Mutations in a minibinder for a DUF192 domain-containing protein

The target was a DUF192 domain-containing protein from Halobacteria.

Target sequence: MRVVHEPADGDETRTLATDIQMAEGVLAKVRGLRFRRSLPDDYALVFPFGHAGRRDIDMLFVRTSIDVLWISDNRVQQVKTLRPWIGFGLARADCVIELPPGVADGVEAGDRVLVESEDS

Starting minibinder sequence: MNLLKLFEQGASQRDIHRLAYEKFARKNPGGSYREFYREFIREILEDDEEMVEEFLEMADGPSEEELRRVFERLMNR

Structure prediction before any mutation:
Amino acid sequence: MRVVHEPADGDETRTLATDIQMAEGVLAKVRGLRFRRSLPDDYALVFPFGHAGRRDIDMLFVRTSIDVLWISDNRVQQVKTLRPWIGFGLARADCVIELPPGVADGVEAGDRVLVESEDS
Amino acid sequence: MNLLKLFEQGASQRDIHRLAYEKFARKNPGGSYREFYREFIREILEDDEEMVEEFLEMADGPSEEELRRVFERLMNR
């Protein structure tokens, strides 16, 4: 699996991450990236919700800045870099993707971001 | 009260903060948000001294107003 960014302006598609962890259960979503010492450079944590809703992201016990994408129907609703501990973001999304800081540079609201299976 | 256990069982940040703050406020009337978060860190992480020290350092960086905003956002979700 990989996370792919397709700019709305038609610029070249790029890969954001190739080391994908899916946070599918309630406990996985509550834990998120808390207490992690470091993230691999090509890592993404993907939060699938199955339906659009208000998705608040806090940074309590998160040790590093992270880039966060709020996604609905594969369209970016909001992109933010959140500071350790005090960072916060909120948007409607059916999926949230958390990435190492800087990885989402150049991603804008309205772009497409997809989680692709390589064996589908 | 074992706040880490509640956290691992999926209790919301609102519920965890409410329980921790009620205890803190009884013991420390007029206590700052920085004082609250320093105690909160110790209660969540318990005997993991390395993590406690790291998160205490992180909690010392933000201003009192920034910490207040974190608290209020988590309590109002």
């Amino acid at each position: 699996m990989r996370v792919v960014h397709e700019p709305a302006d038609g610029d070249e598609t790029r890969t954001l991450a190739t080391d994908i962890q899916m946070a599918e259960g309630v406990l996985a979503k509550v834990r998120g990236l808390r207490f992690r010492r470091s993230l691999p450079d090509d890592y993404a944590l993907v939060f699938p919700f199955g339906h659009a809703g208000r998705r608040d992201i806090d940074m309590l016990f998160v040790r590093t800045s992270i880039d966060v994408l709020w996604i609905s129907d594969n369209r970016v609703q909001q992109v933010k870099t959140l500071r350790p501990w005090i960072g916060f973001g909120l948007a409607r999304a059916d999926c949230v993707i958390e990435l190492p800081p800087g990885v989402a540079d150049g991603v804008e609201a309205g772009d497409r971001v997809l989680v692709e299976s390589e064996d589908s | 009260m074992n706040l880490l256990k509640l956290f691992e069982q999926g209790a919301s940040q609102r519920d965890i903060h409410r329980l921790a703050y009620e205890k803190f406020a009884r013991k420390n009337p007029g206590g700052s948000y920085r004082e609250f978060y320093r105690e909160f860190i110790r209660e969540i992480l318990e005997d993991d001294e390395e993590m406690v020290e790291e998160f205490l350092e992180m909690a010392d960086g933000p201003s009192e107003e920034e910490l207040r905003r974190v608290f209020e956002r988590l309590m109002n979700r």

Every structure and outcome here reflects a computed view of the interface, and none was measured in a laboratory.

Trial 1 introduced E66Y into the starting design, and predicted binding was weaker. Glu66, in binder helix 5, had formed a salt bridge with target Arg83. A neutral tyrosine could not supply that charge pairing, a plausible cause, although the variant could not be placed reliably on the target. The starting design remained the template, meaning the best design so far, on which each trial was built and against which it was compared.

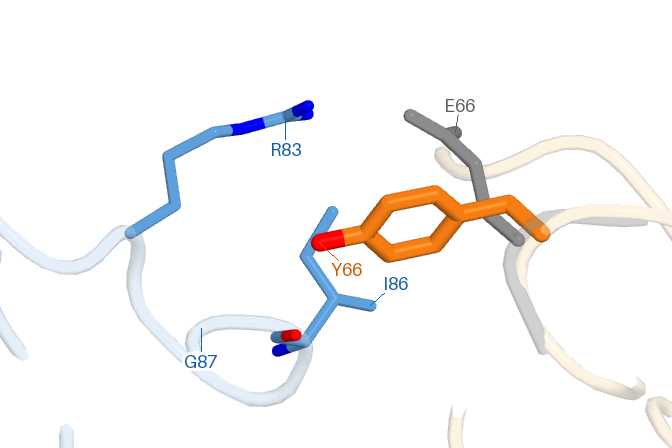
E66Y is overlaid on the earlier pose near target Arg83, Ile86 and Gly87, with the old side chain gray, the new one orange and target residues blue. The close-ups each come from a single predicted structure, whose polar contacts are dashed; the text goes by what most predictions agree on, which may be fewer bonds.

In trial 2, P62A left predicted binding about the same. Pro62, in a binder loop, had rested against target Ile86. Alanine only grazed that residue, but binder Glu66 gained a contact with it, which may have offset the loss. The mutation was not carried forward.

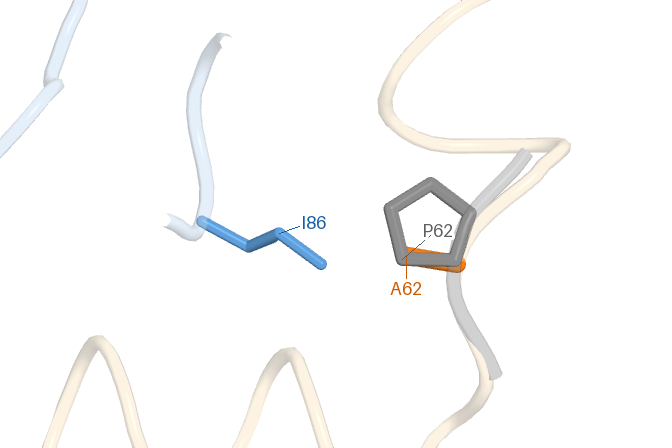
P62A is shown beside target Ile86.

Trial 3, P62I+E66L, was computed to be strongly unfavorable. It replaced both the loop proline touching target Ile86 and the glutamate paired with target Arg83, and no dependable binding arrangement emerged. Loss of the charge pair would fit trial 1, but the branched isoleucine may also have disturbed the loop. Neither mutation was kept.

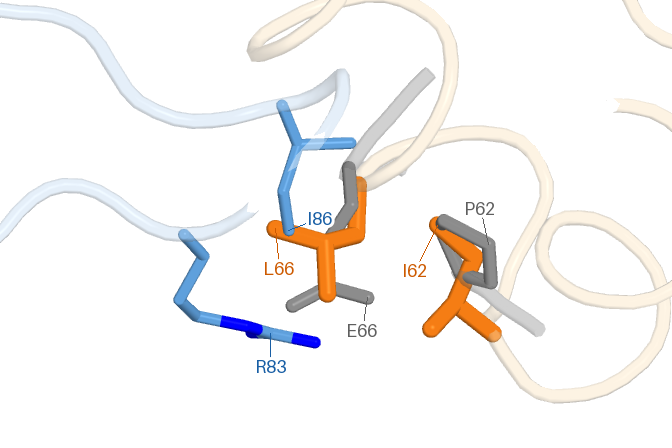
P62I+E66L is overlaid on the earlier pose near target Arg83 and Ile86.

H17R+F55H, in trial 4, was predicted to destabilize the complex greatly. His17 in binder helix 2 had only brushed target Leu60, whereas Phe55 in helix 4 had nestled against target Phe61, Arg63 and Trp85. A smaller, more polar histidine probably suited that largely aromatic patch poorly. The variant's placement was uncertain, however, and the two effects could not be separated. Both mutations were dropped.

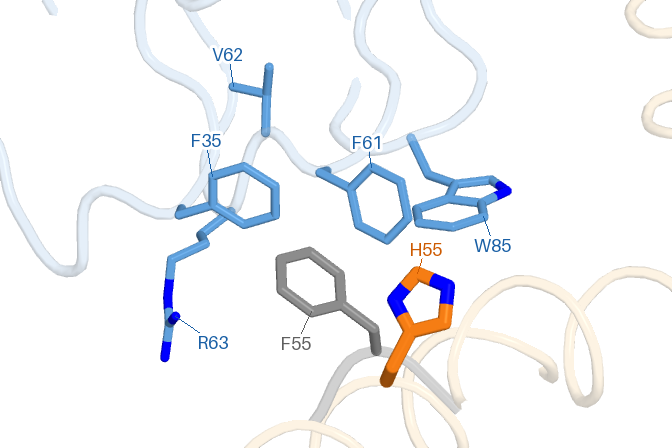
F55H is overlaid on the earlier pose among target Phe35, Phe61, Arg63 and Trp85.

With M51F in trial 5, predicted binding was weaker. Met51 in binder helix 4 had lain against target Phe35. A rigid ring may not have fitted where the flexible methionine did, though there was no reliable model of the variant complex to confirm this. The template kept Met51.

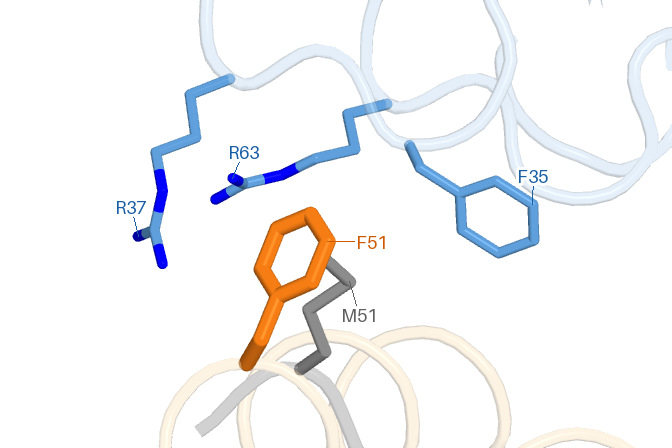
M51F is shown with target Phe35, Arg37 and Arg63.

With R73F in trial 6, predicted binding was much stronger. Arg73 in binder helix 5 had leaned on target Phe88, and phenylalanine kept that contact while also reaching target Asp56. Its flat, nonpolar ring probably covered this strand surface better. Elsewhere, binder Gln13 gained hydrogen bonds to target Arg34 and Asp58, and binder Glu54 gained a salt bridge to target Arg37, so part of the benefit may have been indirect. This variant became the template.

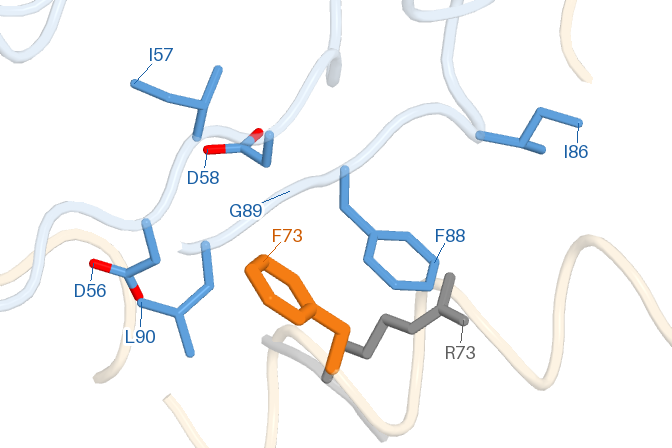
R73F is shown with target Asp56, Asp58, Phe88 and Gly89.

Trial 7, L45Y, was computed to be highly unfavorable. At this position in binder helix 3, leucine and tyrosine both touched target Phe35 and Phe61. Binder Phe73 gained contacts with target Ile57 and Asp58, but binder Met58 lost those with target Pro84 and Trp85. The larger, hydroxyl-bearing ring may have changed how the helices sat on the target. Leu45 was retained.

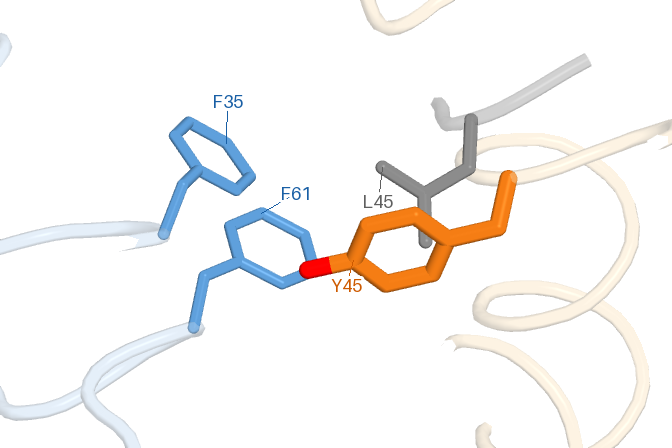
L45Y is shown beside target Phe35 and Phe61.

Trial 8 combined E54Y+L74I, and predicted binding was far weaker. In binder helix 4, Glu54 had formed salt bridges with target Arg37 and Arg63, whereas tyrosine merely lay against Arg63. In helix 5, isoleucine kept Leu74's contact with target Leu60 but not with Asp58, which also lost its hydrogen bond to binder Gln13. The missing charge pairs were a likely cost, but neither mutation was tested alone. The template was unchanged.

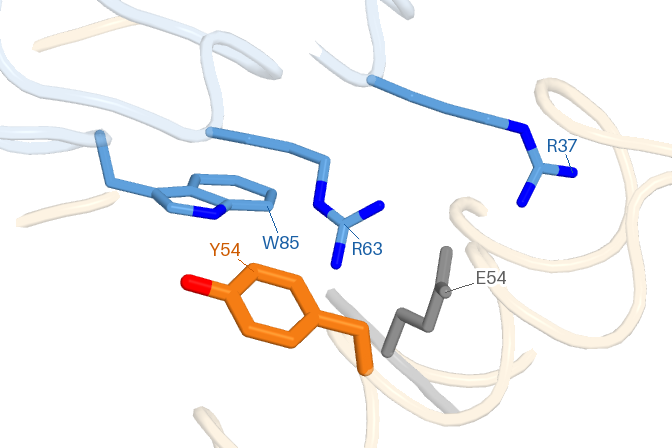
E54Y is shown with target Arg37, Arg63 and Trp85.

In trial 9, F7S+L67M was predicted to destabilize the complex severely. Phe7 in binder helix 1 had met target Val30, while Leu67 in helix 5 had only skimmed target Trp85 and Ile86. The variant had no trustworthy placement. Small, polar serine may have left a hydrophobic surface uncovered, although a contribution from Met67 could not be excluded. The pair was discarded.

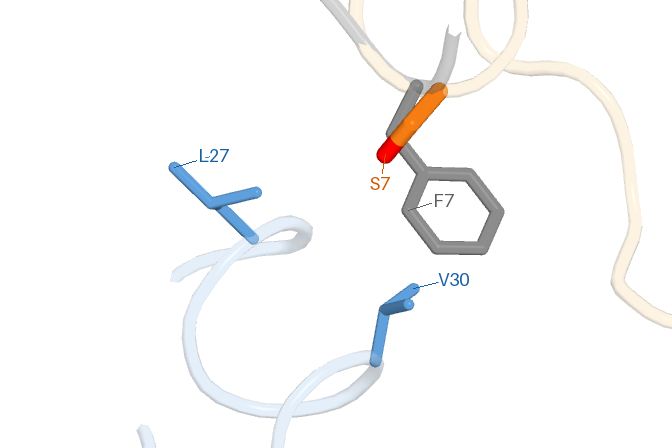
F7S is overlaid on the earlier pose near target Leu27 and Val30.

I41W, in trial 10, made predicted binding much weaker. Ile41 in binder helix 3 had touched target Trp85, but tryptophan instead met target Val30, Arg34, Phe35 and Phe61, and the binder shifted. Binder Tyr37 moved from target Trp85 to Phe61, binder Phe40 lost Phe61, and binder Gln13 lost its hydrogen bond to target Arg34. The bulky ring apparently forced a poorer fit, despite additions such as a salt bridge from binder Asp48 to target Arg31. It was not kept.

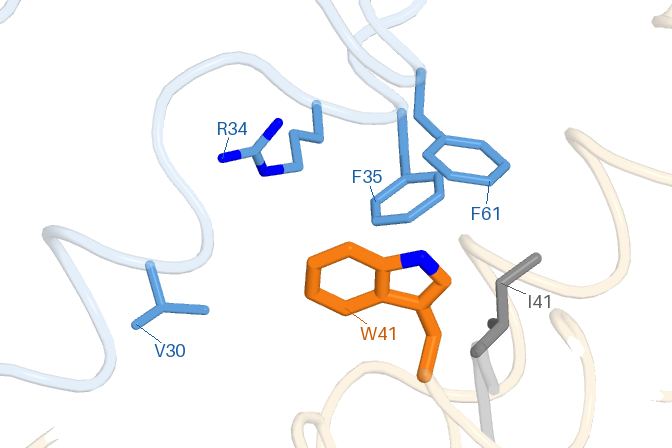
I41W is shown with target Val30, Arg34, Phe35 and Phe61, with the old binder overlaid on the new pose.

Trial 11, Q13L+G61E, was computed to be very unfavorable. Gln13 in binder helix 2 had formed hydrogen bonds with target Arg34 and Asp58, which a leucine side chain could not do. Gly61 had no persistent target contact, but glycine's backbone freedom may have mattered at the end of helix 4. No reliable complex emerged to distinguish these explanations, and the template stood.

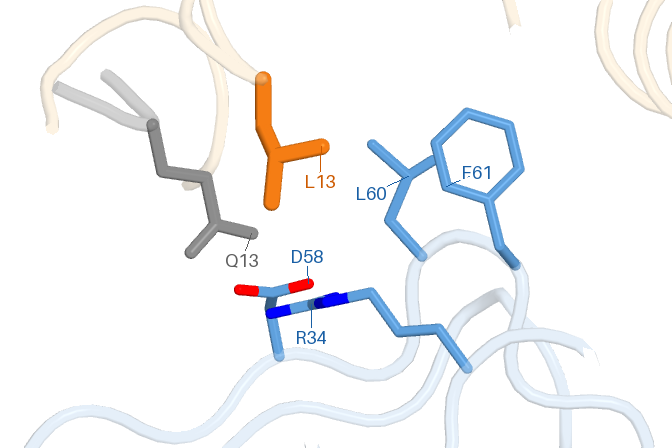
Q13L is shown with target Arg34, Asp58, Leu60 and Phe61.

After H17L in trial 12, predicted binding was weaker. The marginal contact between His17 in binder helix 2 and target Leu60 disappeared, and binder Arg69 lost touch with target Phe88. These small changes did not clearly explain the result. His17 stayed in the template.

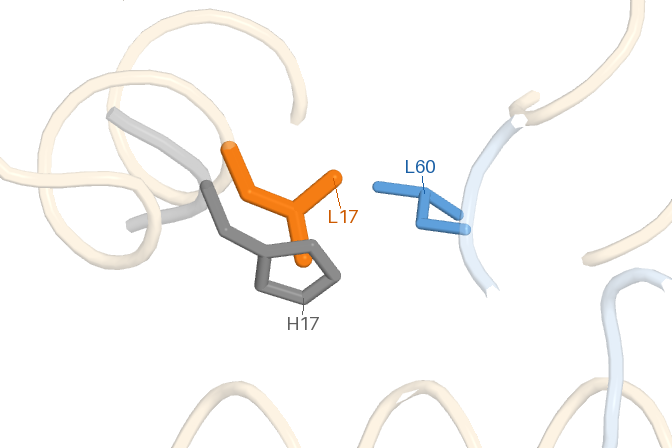
H17L is shown near target Leu60.

Trial 13 made I41Y, which was predicted to destabilize the complex strongly. Tyrosine in binder helix 3 kept the contact with target Trp85, added a hydrogen bond to it and reached target Leu60 and Phe61. Binder His17, Ala59 and Leu67 also gained contacts. Yet binder Phe55 parted from target Trp85, and the links from binder Gln13 to target Arg34 and binder Glu54 to target Arg37 broke. As with tryptophan, a large ring here seemed to gain contacts at the expense of others. Ile41 was retained.

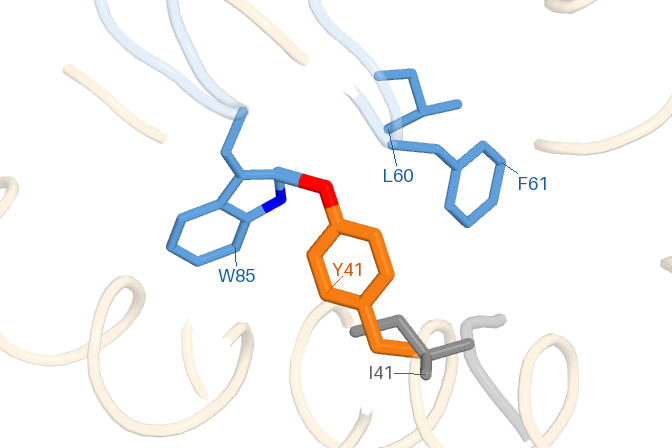
I41Y is shown with target Leu60, Phe61 and Trp85.

Trial 14 made M58I, which was predicted to stabilize the complex. Met58 in binder helix 4 had touched target Arg63, Pro84 and Trp85. Isoleucine kept Arg63 and Pro84 and gave up Trp85, which binder Phe40 and Ala59 now reached. The shorter, branched side chain may have let its neighbors settle around the tryptophan. M58I joined R73F in the template.

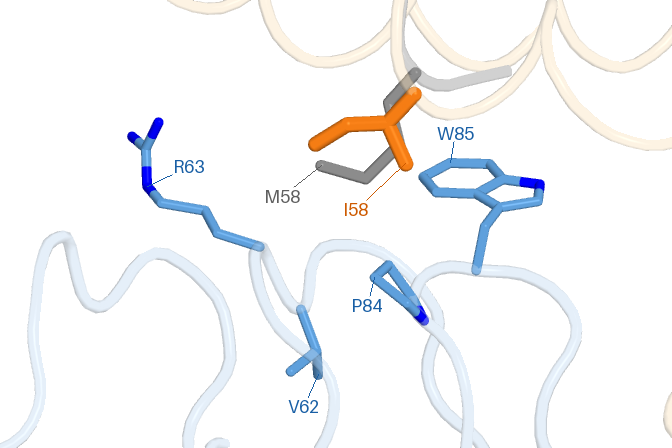
M58I is shown with target Val62, Arg63, Pro84 and Trp85.

L19E, in trial 15, was computed to be roughly neutral. Neither leucine nor glutamate at this position in binder helix 2 made lasting contact with the target, which probably explained why the added charge mattered so little. The mutation was not adopted.

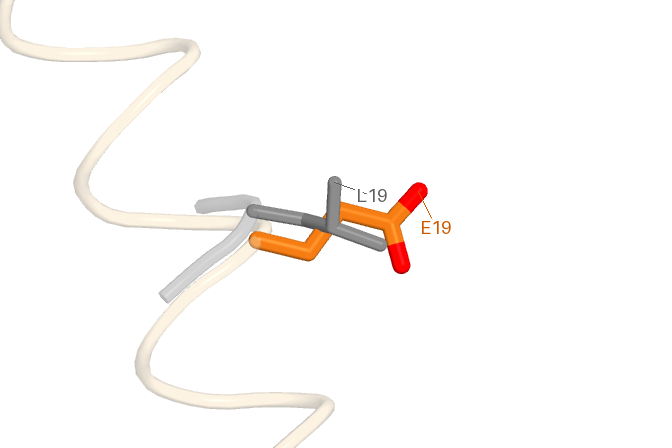
L19E is shown with no target residue close enough to be drawn.

In trial 16, F7L+F73Y left predicted binding essentially unchanged. In binder helix 1, Phe7 had touched target Leu27 in this template, and leucine met Val30 instead. In helix 5, Phe73 had covered target Asp56, Phe88 and Gly89, while tyrosine kept Phe88 and formed a hydrogen bond to the Gly89 backbone. Binder Arg69 and Arg77 lost contact with target Phe88 and Asp56, respectively. Both conservative mutations may have been tolerated, or their effects may have cancelled. Neither was carried forward.

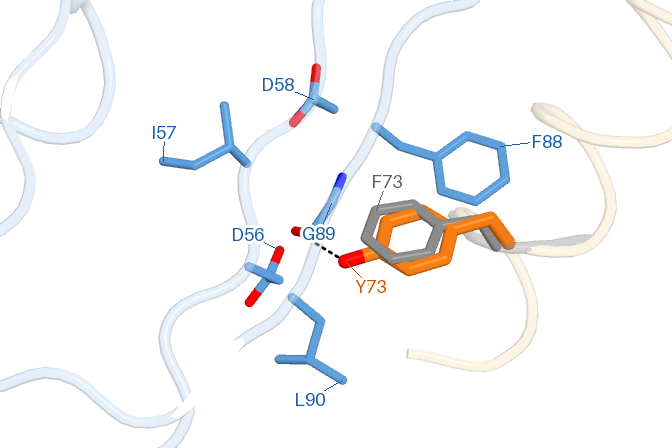
F73Y is shown with target Asp56, Asp58, Phe88 and Gly89.

Trial 17, L4M+I44M, was computed to be favorable. Leu4 in binder helix 1 had made no consistent contact, whereas methionine reached target Phe35. In helix 3, Met44 touched target Phe61 as isoleucine had. Binder Phe7 gained target Arg34 and Phe35, and binder Gln13 exchanged its hydrogen bond to Arg34 for a packing contact. Binder Phe40 and Arg77 lost contacts with target Trp85 and Asp56, respectively. Methionine's length and flexibility may have improved the fit around the target's phenylalanines, but neither mutation could be credited alone. Both entered the template.

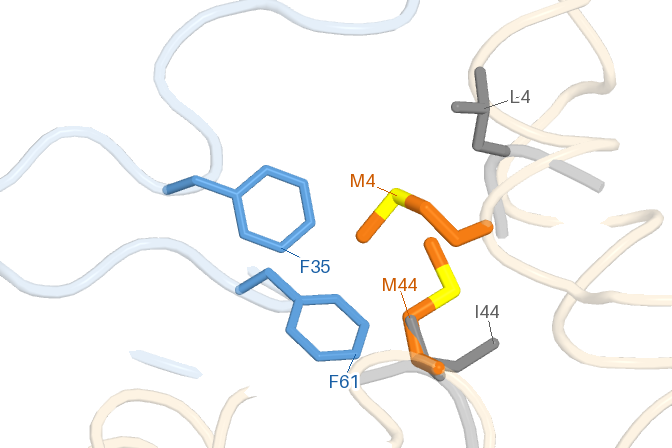
L4M+I44M is shown with target Phe35 and Phe61.

With R77E in trial 18, predicted binding stayed about level. Arg77, at the binder's C terminus, had only grazed target Arg54, and glutamate found no steady partner. The position was probably too peripheral for charge reversal to matter, and Arg77 was retained.

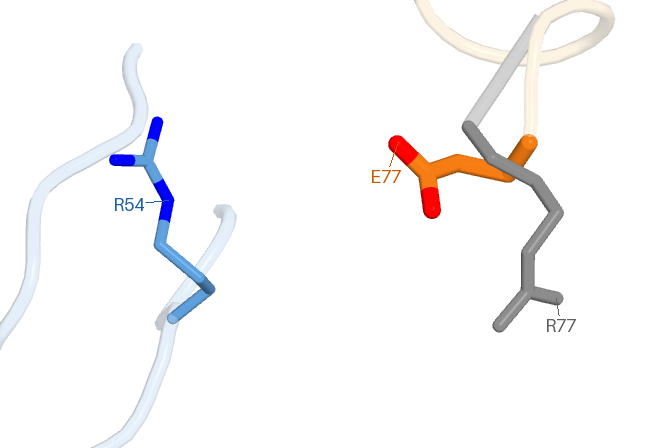
R77E is shown near target Arg54.

The best design overall came from trial 17 and carried L4M+I44M+M58I+R73F. Its predicted binding was much stronger than that of the starting design, and its interface was modelled with confidence.

Final sequence: MNLMKLFEQGASQRDIHRLAYEKFARKNPGGSYREFYREFIREMLEDDEEMVEEFLEIADGPSEEELRRVFEFLMNR

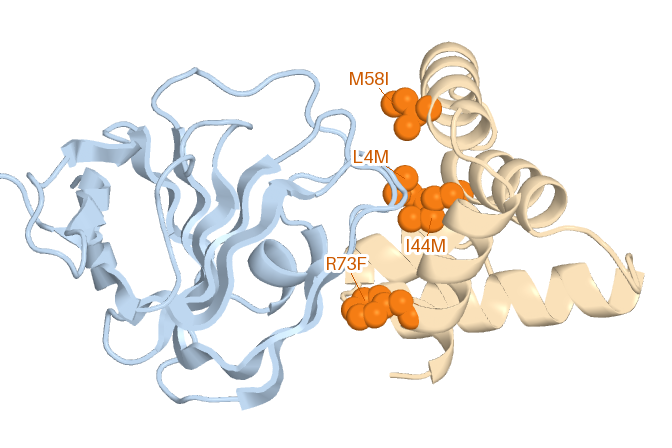
The whole final complex is shown with the target pale blue, the binder pale orange and the side chains that differ from the start as orange spheres.

Taken together, the predictions favored a closely fitted nonpolar surface over target Phe35, Phe61 and Trp85, supplied by binder Met4, Phe7, Tyr37, Phe40, Ile41, Met44, Leu45, Met51 and Phe55. They favored isoleucine at binder position 58 beside target Arg63 and Pro84, and especially an aromatic ring at position 73 against target Phe88. Around this core, they favored designs that kept acidic side chains opposite the target's arginines, with binder Glu54 facing Arg37 and Arg63 and binder Glu66 facing Arg83. Support for the binder's Met4, Met44, Glu54, Phe55 and Leu74, its polar Gln13 and a hydrophobic residue at position 7 came only from contacts and paired mutations, and was less certain.

The predictions disfavored replacing Glu66 with an uncharged residue, His17 with leucine, or the side chains at binder positions 41, 45 and 51 with aromatic rings. On this target, they favored side chains that filled the available space while preserving the surrounding packing and salt bridges.